User: The target is a YCII-related domain-containing protein from a Deltaproteobacteria bacterium.

Target sequence: MKFMLLIVGGDPDLPQPSEAQMGSMLAQFQQIGADLTAQGKLVHSARLRPNAEAKTVKLAGDGKRVIVDGPFTETKEAVGGYYLGDFVSEAEAIEWARRFPPFFHIEVRQVWEM

Starting nanobody, numbered sequentially along its chain: EVQLVESGGGLVQPGGSLRLSCTTSTSIFSFNVMGWYRQAPGKQRELVASILTDGRTNYADSMKGRFTISRDNARNTVFLEMNNLTTEDTAVYYCNAATWEDPFTLIQYWGQGTQVTVSS

Predicted complex (target, then binder):
Amino acid sequence: MKFMLLIVGGDPDLPQPSEAQMGSMLAQFQQIGADLTAQGKLVHSARLRPNAEAKTVKLAGDGKRVIVDGPFTETKEAVGGYYLGDFVSEAEAIEWARRFPPFFHIEVRQVWEM
Amino acid sequence: EVQLVESGGGLVQPGGSLRLSCTTSTSIFSFNVMGWYRQAPGKQRELVASILTDGRTNYADSMKGRFTISRDNARNTVFLEMNNLTTEDTAVYYCNAATWEDPFTLIQYWGQGTQVTVSS
């Protein structure tokens, strides 16, 4: 079963990492990626460009598409990256999500397999 | 620049043993994970075994304790010891090394593969 682990930053109620914590955080992400790879569970991962570079193609009230700067959200929270993993269950995917540094929320969502 | 060279494949009878070697052109500590994959004719490439930088190992369930991954850091070499081989183990075995350029960017390197054939 494939699950997307969405790394969500920008919540003002979350702590911000210090410079020392930034280095530790990088190593923690790398270790999670390495562990997933070593177990054959990593399908794909990518870091997204900053929110300011995002464009949203929205439907306007007349049904036409309009391009708006920024990510699709009414809050400051946005996806900064993702891991796509192959897991035996949602419970496993959630246990992997618990490993991420405490500076992000992790949204766990199953991918429909066609 | 990065090169992985496998050796030690060949023909072996069922129940036999082989030791595969993979030597890297760079320091083994340049990679977060090294491992062995295999691909039988008409099948997808599958993980066999992996070893992390800190020495932790992982094995595919089908190996059932028959295979052992190890490394010699001084020689930049990773080994796969394969015991009690069956015809189902016949495949090309590929050395793999993985590193993370940043927290999300996986870079993988592959050897050219070494043939393992198990037949009576």

Reply: All the structures and binding effects discussed here are predicted by computation, and none is measured.

User: Is the V33F, R56N mutant predicted to weaken or strengthen association with the target?

Reply: Weaken it. In the starting binder, V33 in CDR1 touches A38 on a target helix, and R56 in CDR2 forms a salt bridge with target D35. The mutant cannot be placed reliably. Phenylalanine may crowd the helix, and asparagine lacks the charge for a salt bridge, but their effects cannot be separated.

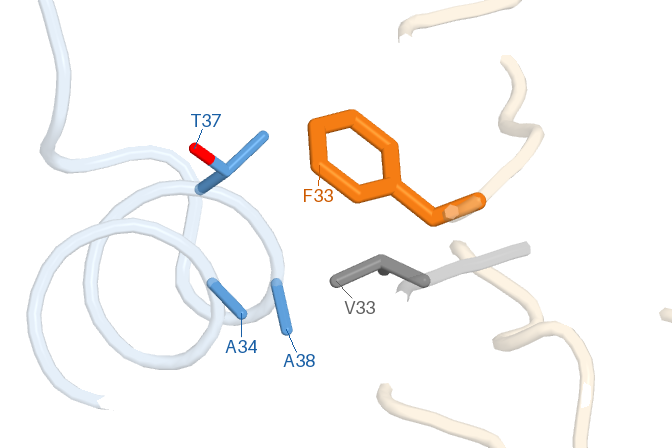
V33F beside target A34, T37 and A38, with the old side chain gray, the new one orange and target residues blue. Only one of the repeated predictions is pictured each time, with dashes for its possible hydrogen bonds; the discussion ignores those that don't recur across predictions.

User: Evaluate the predicted effect of L52I with P103S on affinity.

Reply: Predicted affinity decreases. Binder L52 in CDR2 lies against target A34 and A38. P103 in CDR3 meets target L26 and F29, and its backbone hydrogen-bonds to target Y83. No dependable complex emerges for the mutant. Isoleucine branches closer to the backbone, while serine gives up proline's rigidity and nonpolar surface, and either could spoil the fit.

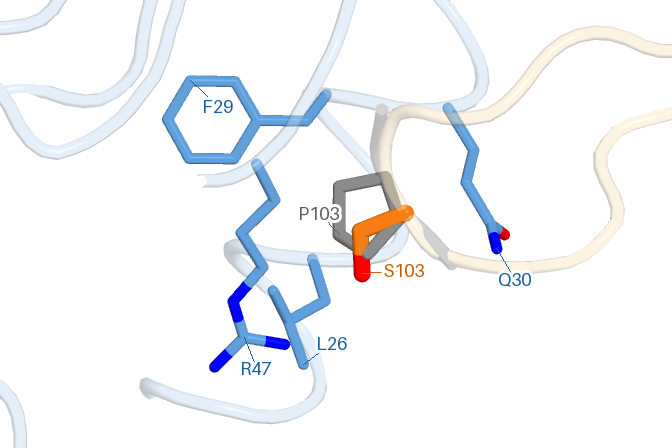
P103S near target L26, F29, Q30 and R47.

User: True or false: L52Y with W100F is expected to outperform the incumbent, still the starting design.

Reply: True, by a large predicted margin, and it becomes the incumbent. Binder Y52 keeps the contacts with target A34 and A38, and adds packing and a hydrogen bond with D35. In CDR3, W100 touches target G33, L42 and Y83, whereas F100 trades Y83 for Q30 and A34.

Binder N58 and T105 gain hydrogen bonds to the backbone of target A38 and R47, respectively, while the R56 salt bridge and P103's bond to Y83 disappear. Tyrosine plausibly suits this helix by covering its alanines while offering the aspartate a hydroxyl, though the two mutations share the credit.

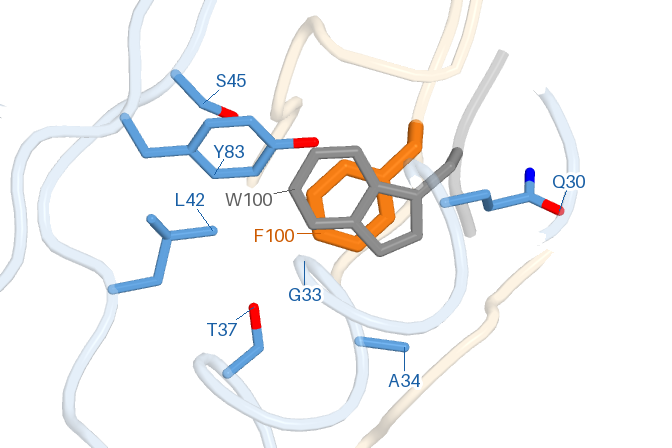
W100F among target Q30, G33, A34, L42 and Y83.

User: Does S50D with F104L weaken or strengthen the modelled association?

Reply: It weakens it greatly in the model, leaving the binding geometry uncertain. Binder S50 in CDR2 touches target A38 and hydrogen-bonds to its backbone, where a negative charge is probably unwelcome. F104 in CDR3 contacts target F29, A46 and R47, with a backbone bond to S45. Leucine remains hydrophobic but lacks the broad, flat ring.

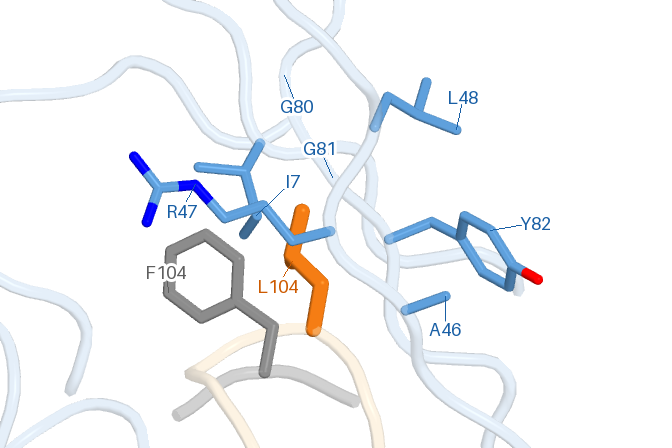
F104L, laid onto the earlier design's pose, near target I7, A46, R47 and G81.

User: How does computed affinity respond to F29S and F100L in the binder?

Reply: Computed affinity increases, and both mutations carry forward. Binder position 29, in CDR1, has no consistent target contact before or after. L100 keeps target G33 and A34, loses L42, and replaces packing against Q30 with a backbone hydrogen bond to it. Binder P103 also loses touch with Q30. A smaller side chain may sit more comfortably against the helix, but an indirect benefit from F29S is possible too.

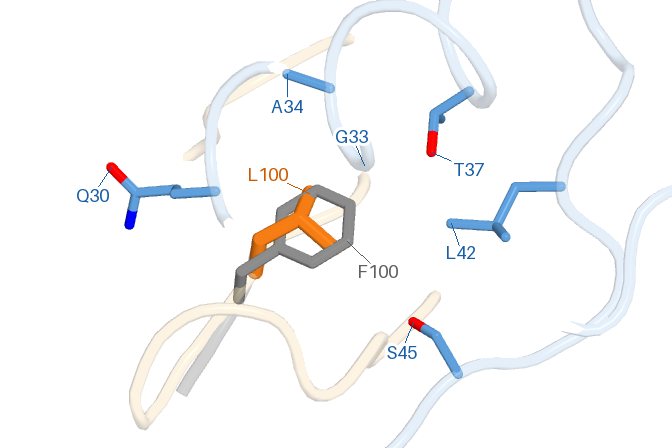
F100L beside target Q30, G33, A34 and L42.

User: True or false: S50T with L106P would beat the incumbent in predicted binding.

Reply: False, it is predicted to fall far short. Binder T50 preserves serine's contacts with target A38. In CDR3, L106 touches target L42 and hydrogen-bonds through its backbone to S45, including a main-chain pairing with that strand. P106 keeps only the L42 contact. Binder F104 and T105 also lose target G81 and A46, respectively, although P103 gains contacts. Proline has no backbone NH to donate, so broken strand pairing is the likelier cause.

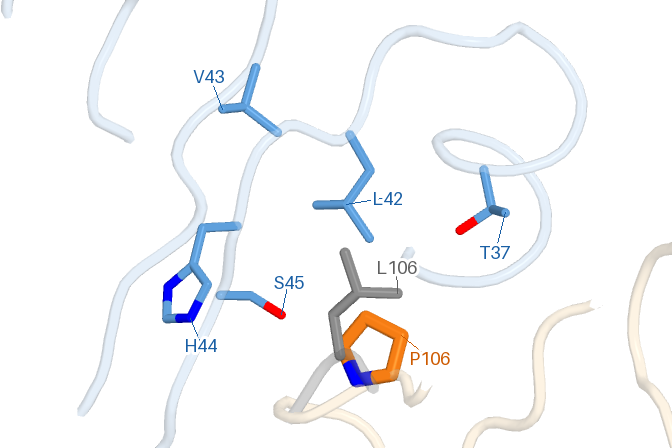
L106P alongside target L42, V43, H44 and S45.

User: Would S50R with P103F be expected to loosen or tighten the association?

Reply: Loosen it sharply, with no trustworthy predicted placement. In the incumbent, binder S50 sits against target A38 and P103 against target L26. Arginine is probably too long for serine's place, and phenylalanine adds bulk while removing proline's constraint on the loop.

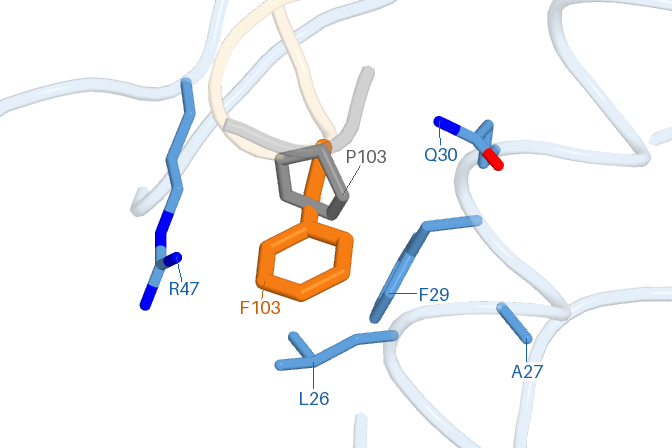
P103F, laid onto the earlier design's pose, near target L26, F29, Q30 and R47.

User: Assess the effect of S50I with L100F on predicted affinity.

Reply: Predicted affinity drops steeply, and the docking is unresolved. Binder L100 contacts target Q30, G33 and A34, but an earlier incumbent accommodates phenylalanine there. Suspicion therefore falls more on I50, which is bulkier than serine and has no hydroxyl for the backbone of target A38.

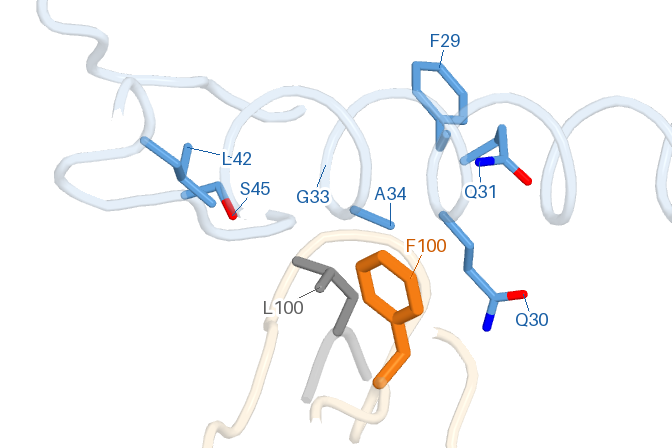
L100F near target Q30, G33, A34 and L42.

User: True or false: the predictions put S50W with F104N ahead of the incumbent.

Reply: False, they put it far behind and settle on no clear arrangement. Binder F104 in the incumbent nestles among target F29, A46, R47, G81 and Y83, a largely nonpolar patch that small, polar asparagine probably fills poorly. Tryptophan, meanwhile, puts a very large ring system where binder S50 approaches target A38.

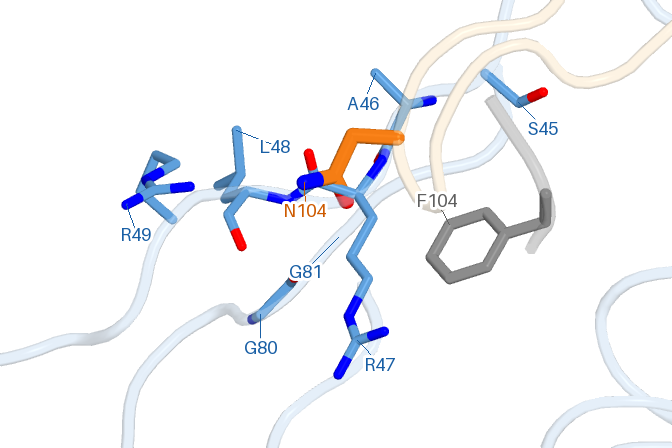
F104N, laid onto the earlier design's pose, near target S45, A46, R47 and G81.

User: Is association predicted to be weaker or stronger with Y52F and N58D?

Reply: Much weaker in the prediction, which yields no credible complex. Phenylalanine removes the hydroxyl that binder Y52 offers target D35. Binder N58 in CDR2 hydrogen-bonds to the backbone of target A38, and aspartate lacks its donor group while adding negative charge near an acidic residue. Losing either bond could matter.

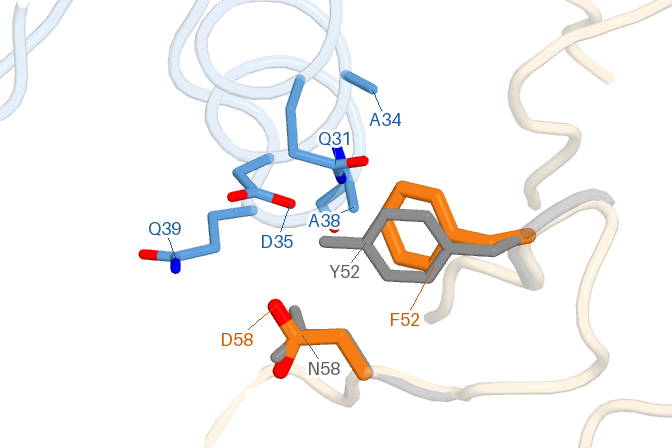
Y52F and N58D, laid onto the earlier design's pose, near target A34, D35, A38 and Q39.

User: What do Y52S and P103L do to modelled affinity?

Reply: Modelled affinity decreases greatly, and the binder's position becomes uncertain. Serine keeps a hydroxyl at binder position 52, but is probably too short to reach target D35 or cover A34 and A38 as tyrosine does. Leucine at 103 could in principle still meet target L26, yet cannot stiffen the loop like proline.

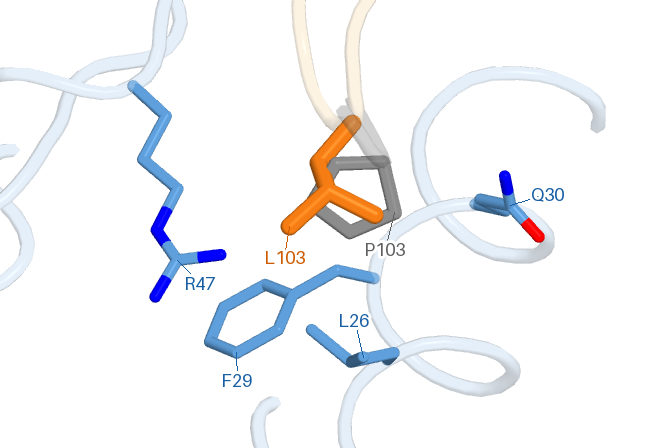
P103L near target L26, F29, Q30 and R47.

User: True or false: N58Y with D102N is predicted to bind better than the incumbent.

Reply: True, the prediction favors it, and it takes over as incumbent. Binder Y58 gives up asparagine's hydrogen bond to target A38 but lies across both A38 and Q39. In CDR3, D102 only grazes target R47, whereas N102 makes a backbone hydrogen bond to it, and neighboring P103 now touches R47 too. Wider coverage of the helix end and a closer-fitting loop may both contribute.

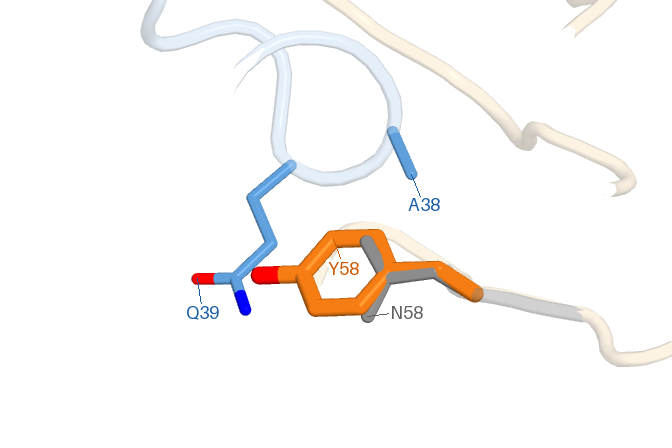
N58Y beside target A38 and Q39.

User: Does T53S with T105D strengthen or weaken the computed association?

Reply: It weakens the computed association. Binder position 53 in CDR2 has no lasting target contact with either side chain. D105 in CDR3 touches target A46 and hydrogen-bonds to the R47 backbone, just as threonine does. However, binder N102 and P103 lose their contacts with R47, while F104 gains target I7. A subtle loop shift may be responsible, and an acid near the arginine brings no evident reward.

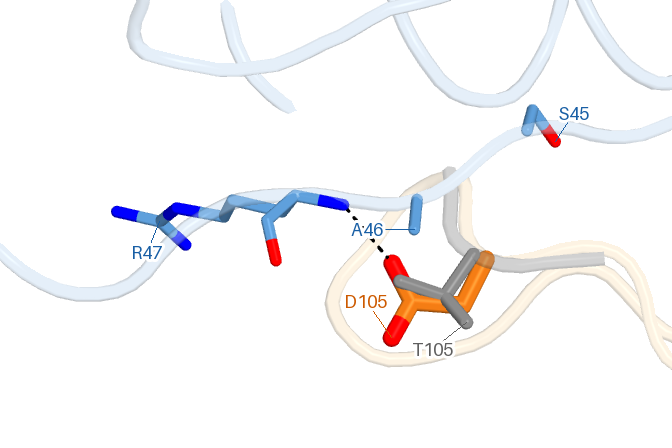
T105D beside target S45, A46 and R47.

User: Evaluate F104I with L106W for its expected effect on affinity.

Reply: Expected affinity decreases. Binder I104 keeps target A46, R47, Y83 and the S45 bond, and gains I7, but loses F29 and G81. W106 retains target L42 and a backbone bond to S45, though the main-chain pairing goes. It also reaches target G33 and A34, which binder L100 loses along with its Q30 hydrogen bond. The large ring appears to compete with its own neighbor for the helix.

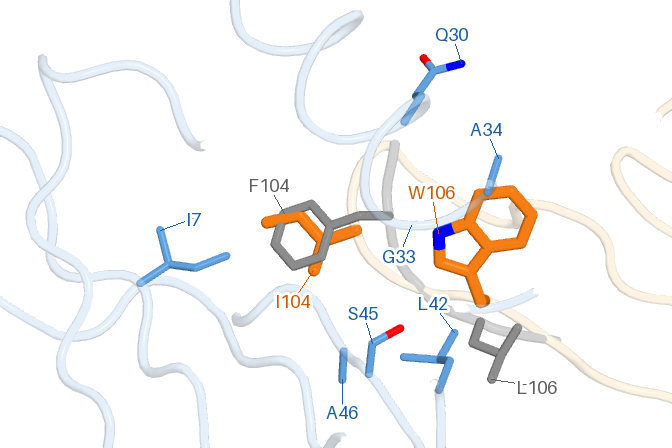
F104I and L106W among target I7, G33, A34, L42, S45 and A46.

User: True or false: Y52L with L100F would outdo the incumbent in the predictions.

Reply: False, it is predicted to underperform. Binder L52 keeps target A34 and A38 but loses the packing and hydrogen bond with D35, which again forms a salt bridge with binder R56. F100 keeps leucine's contacts and adds packing against target Q30 and L42. Elsewhere, binder P103 swaps target R47 for F29 and Q30, and V33 loses A34. The gains apparently fail to compensate, consistent with tyrosine being valuable at 52.

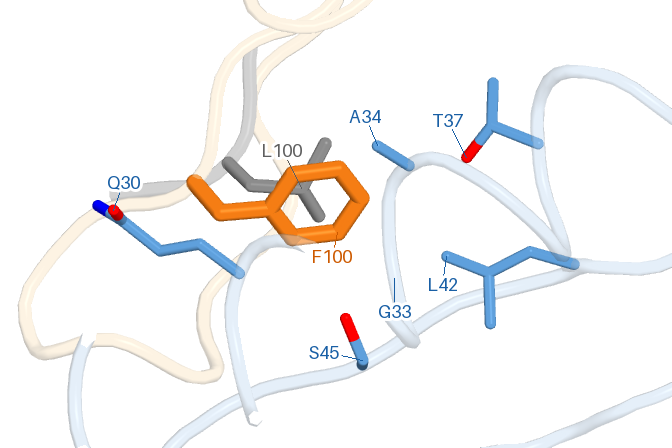
L100F among target Q30, G33, A34 and L42.

User: Is P103W with L106Y predicted to weaken or strengthen association?

Reply: Weaken it substantially, by prediction. Binder W103 keeps target L26 and R47 and adds M25. Y106 retains L42, reaches target G33 and A34, and hydrogen-bonds to the backbone of Q30 and A34. Yet it loses the main-chain pairing with S45, and binder L100 loses G33, A34 and its Q30 bond. As with tryptophan, an aromatic at 106 seems to displace useful interactions, though losing P103 may also cost.

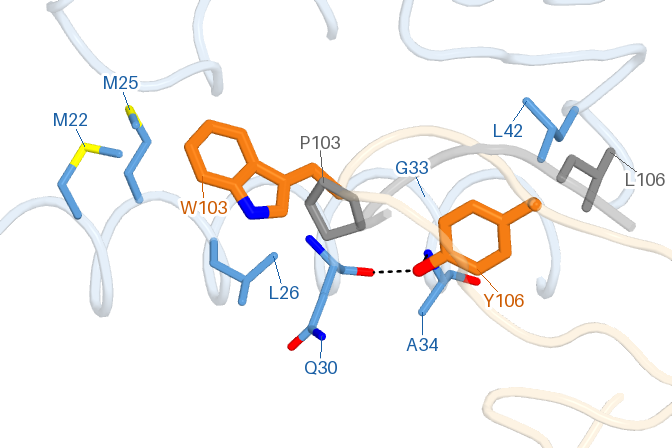
L106Y and P103W among target M25, L26, Q30, G33, A34 and L42.

User: Which design comes out best overall?

Reply: The N58Y, D102N mutant, which carries F29S, L52Y, N58Y, W100L and D102N relative to the start. It is predicted to bind far better than the starting nanobody, with a confidently modelled interface.

Final sequence: EVQLVESGGGLVQPGGSLRLSCTTSTSISSFNVMGWYRQAPGKQRELVASIYTDGRTYYADSMKGRFTISRDNARNTVFLEMNNLTTEDTAVYYCNAATLENPFTLIQYWGQGTQVTVSS

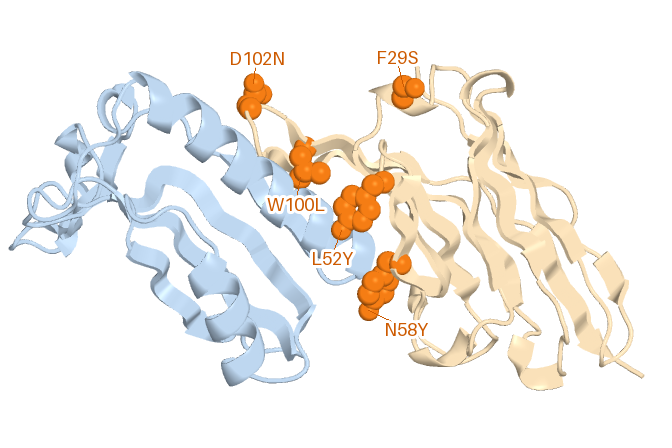
The whole final complex, with the target pale blue, the binder pale orange and side chains that differ from the start as orange spheres.

User: What does this target want from a binder?

Reply: The predictions favor covering the helix around target A34 and A38 while pairing CDR3 with the strand at S45. Mutations always come in pairs here, so individual preferences are inferences.

Against the helix, they favor compact binder V33, a small hydrogen-bonding serine at 50, a tyrosine at 52 that reaches target D35, another at 58 over A38 and Q39, and leucine at 100 beside G33. Along the strand, they favor neutral N102 and rigid P103 near target R47, aromatic F104 among F29, A46 and Y83, T105 bonding to the R47 backbone, and L106 against L42 with its main chain paired to S45.

They disfavor bulk or charge at binder position 50, replacing Y52, P103 or F104, acids at 58 or 105, and proline or large aromatics at 106. Extra contacts are poor compensation when they disturb the strand pairing or displace a neighbor.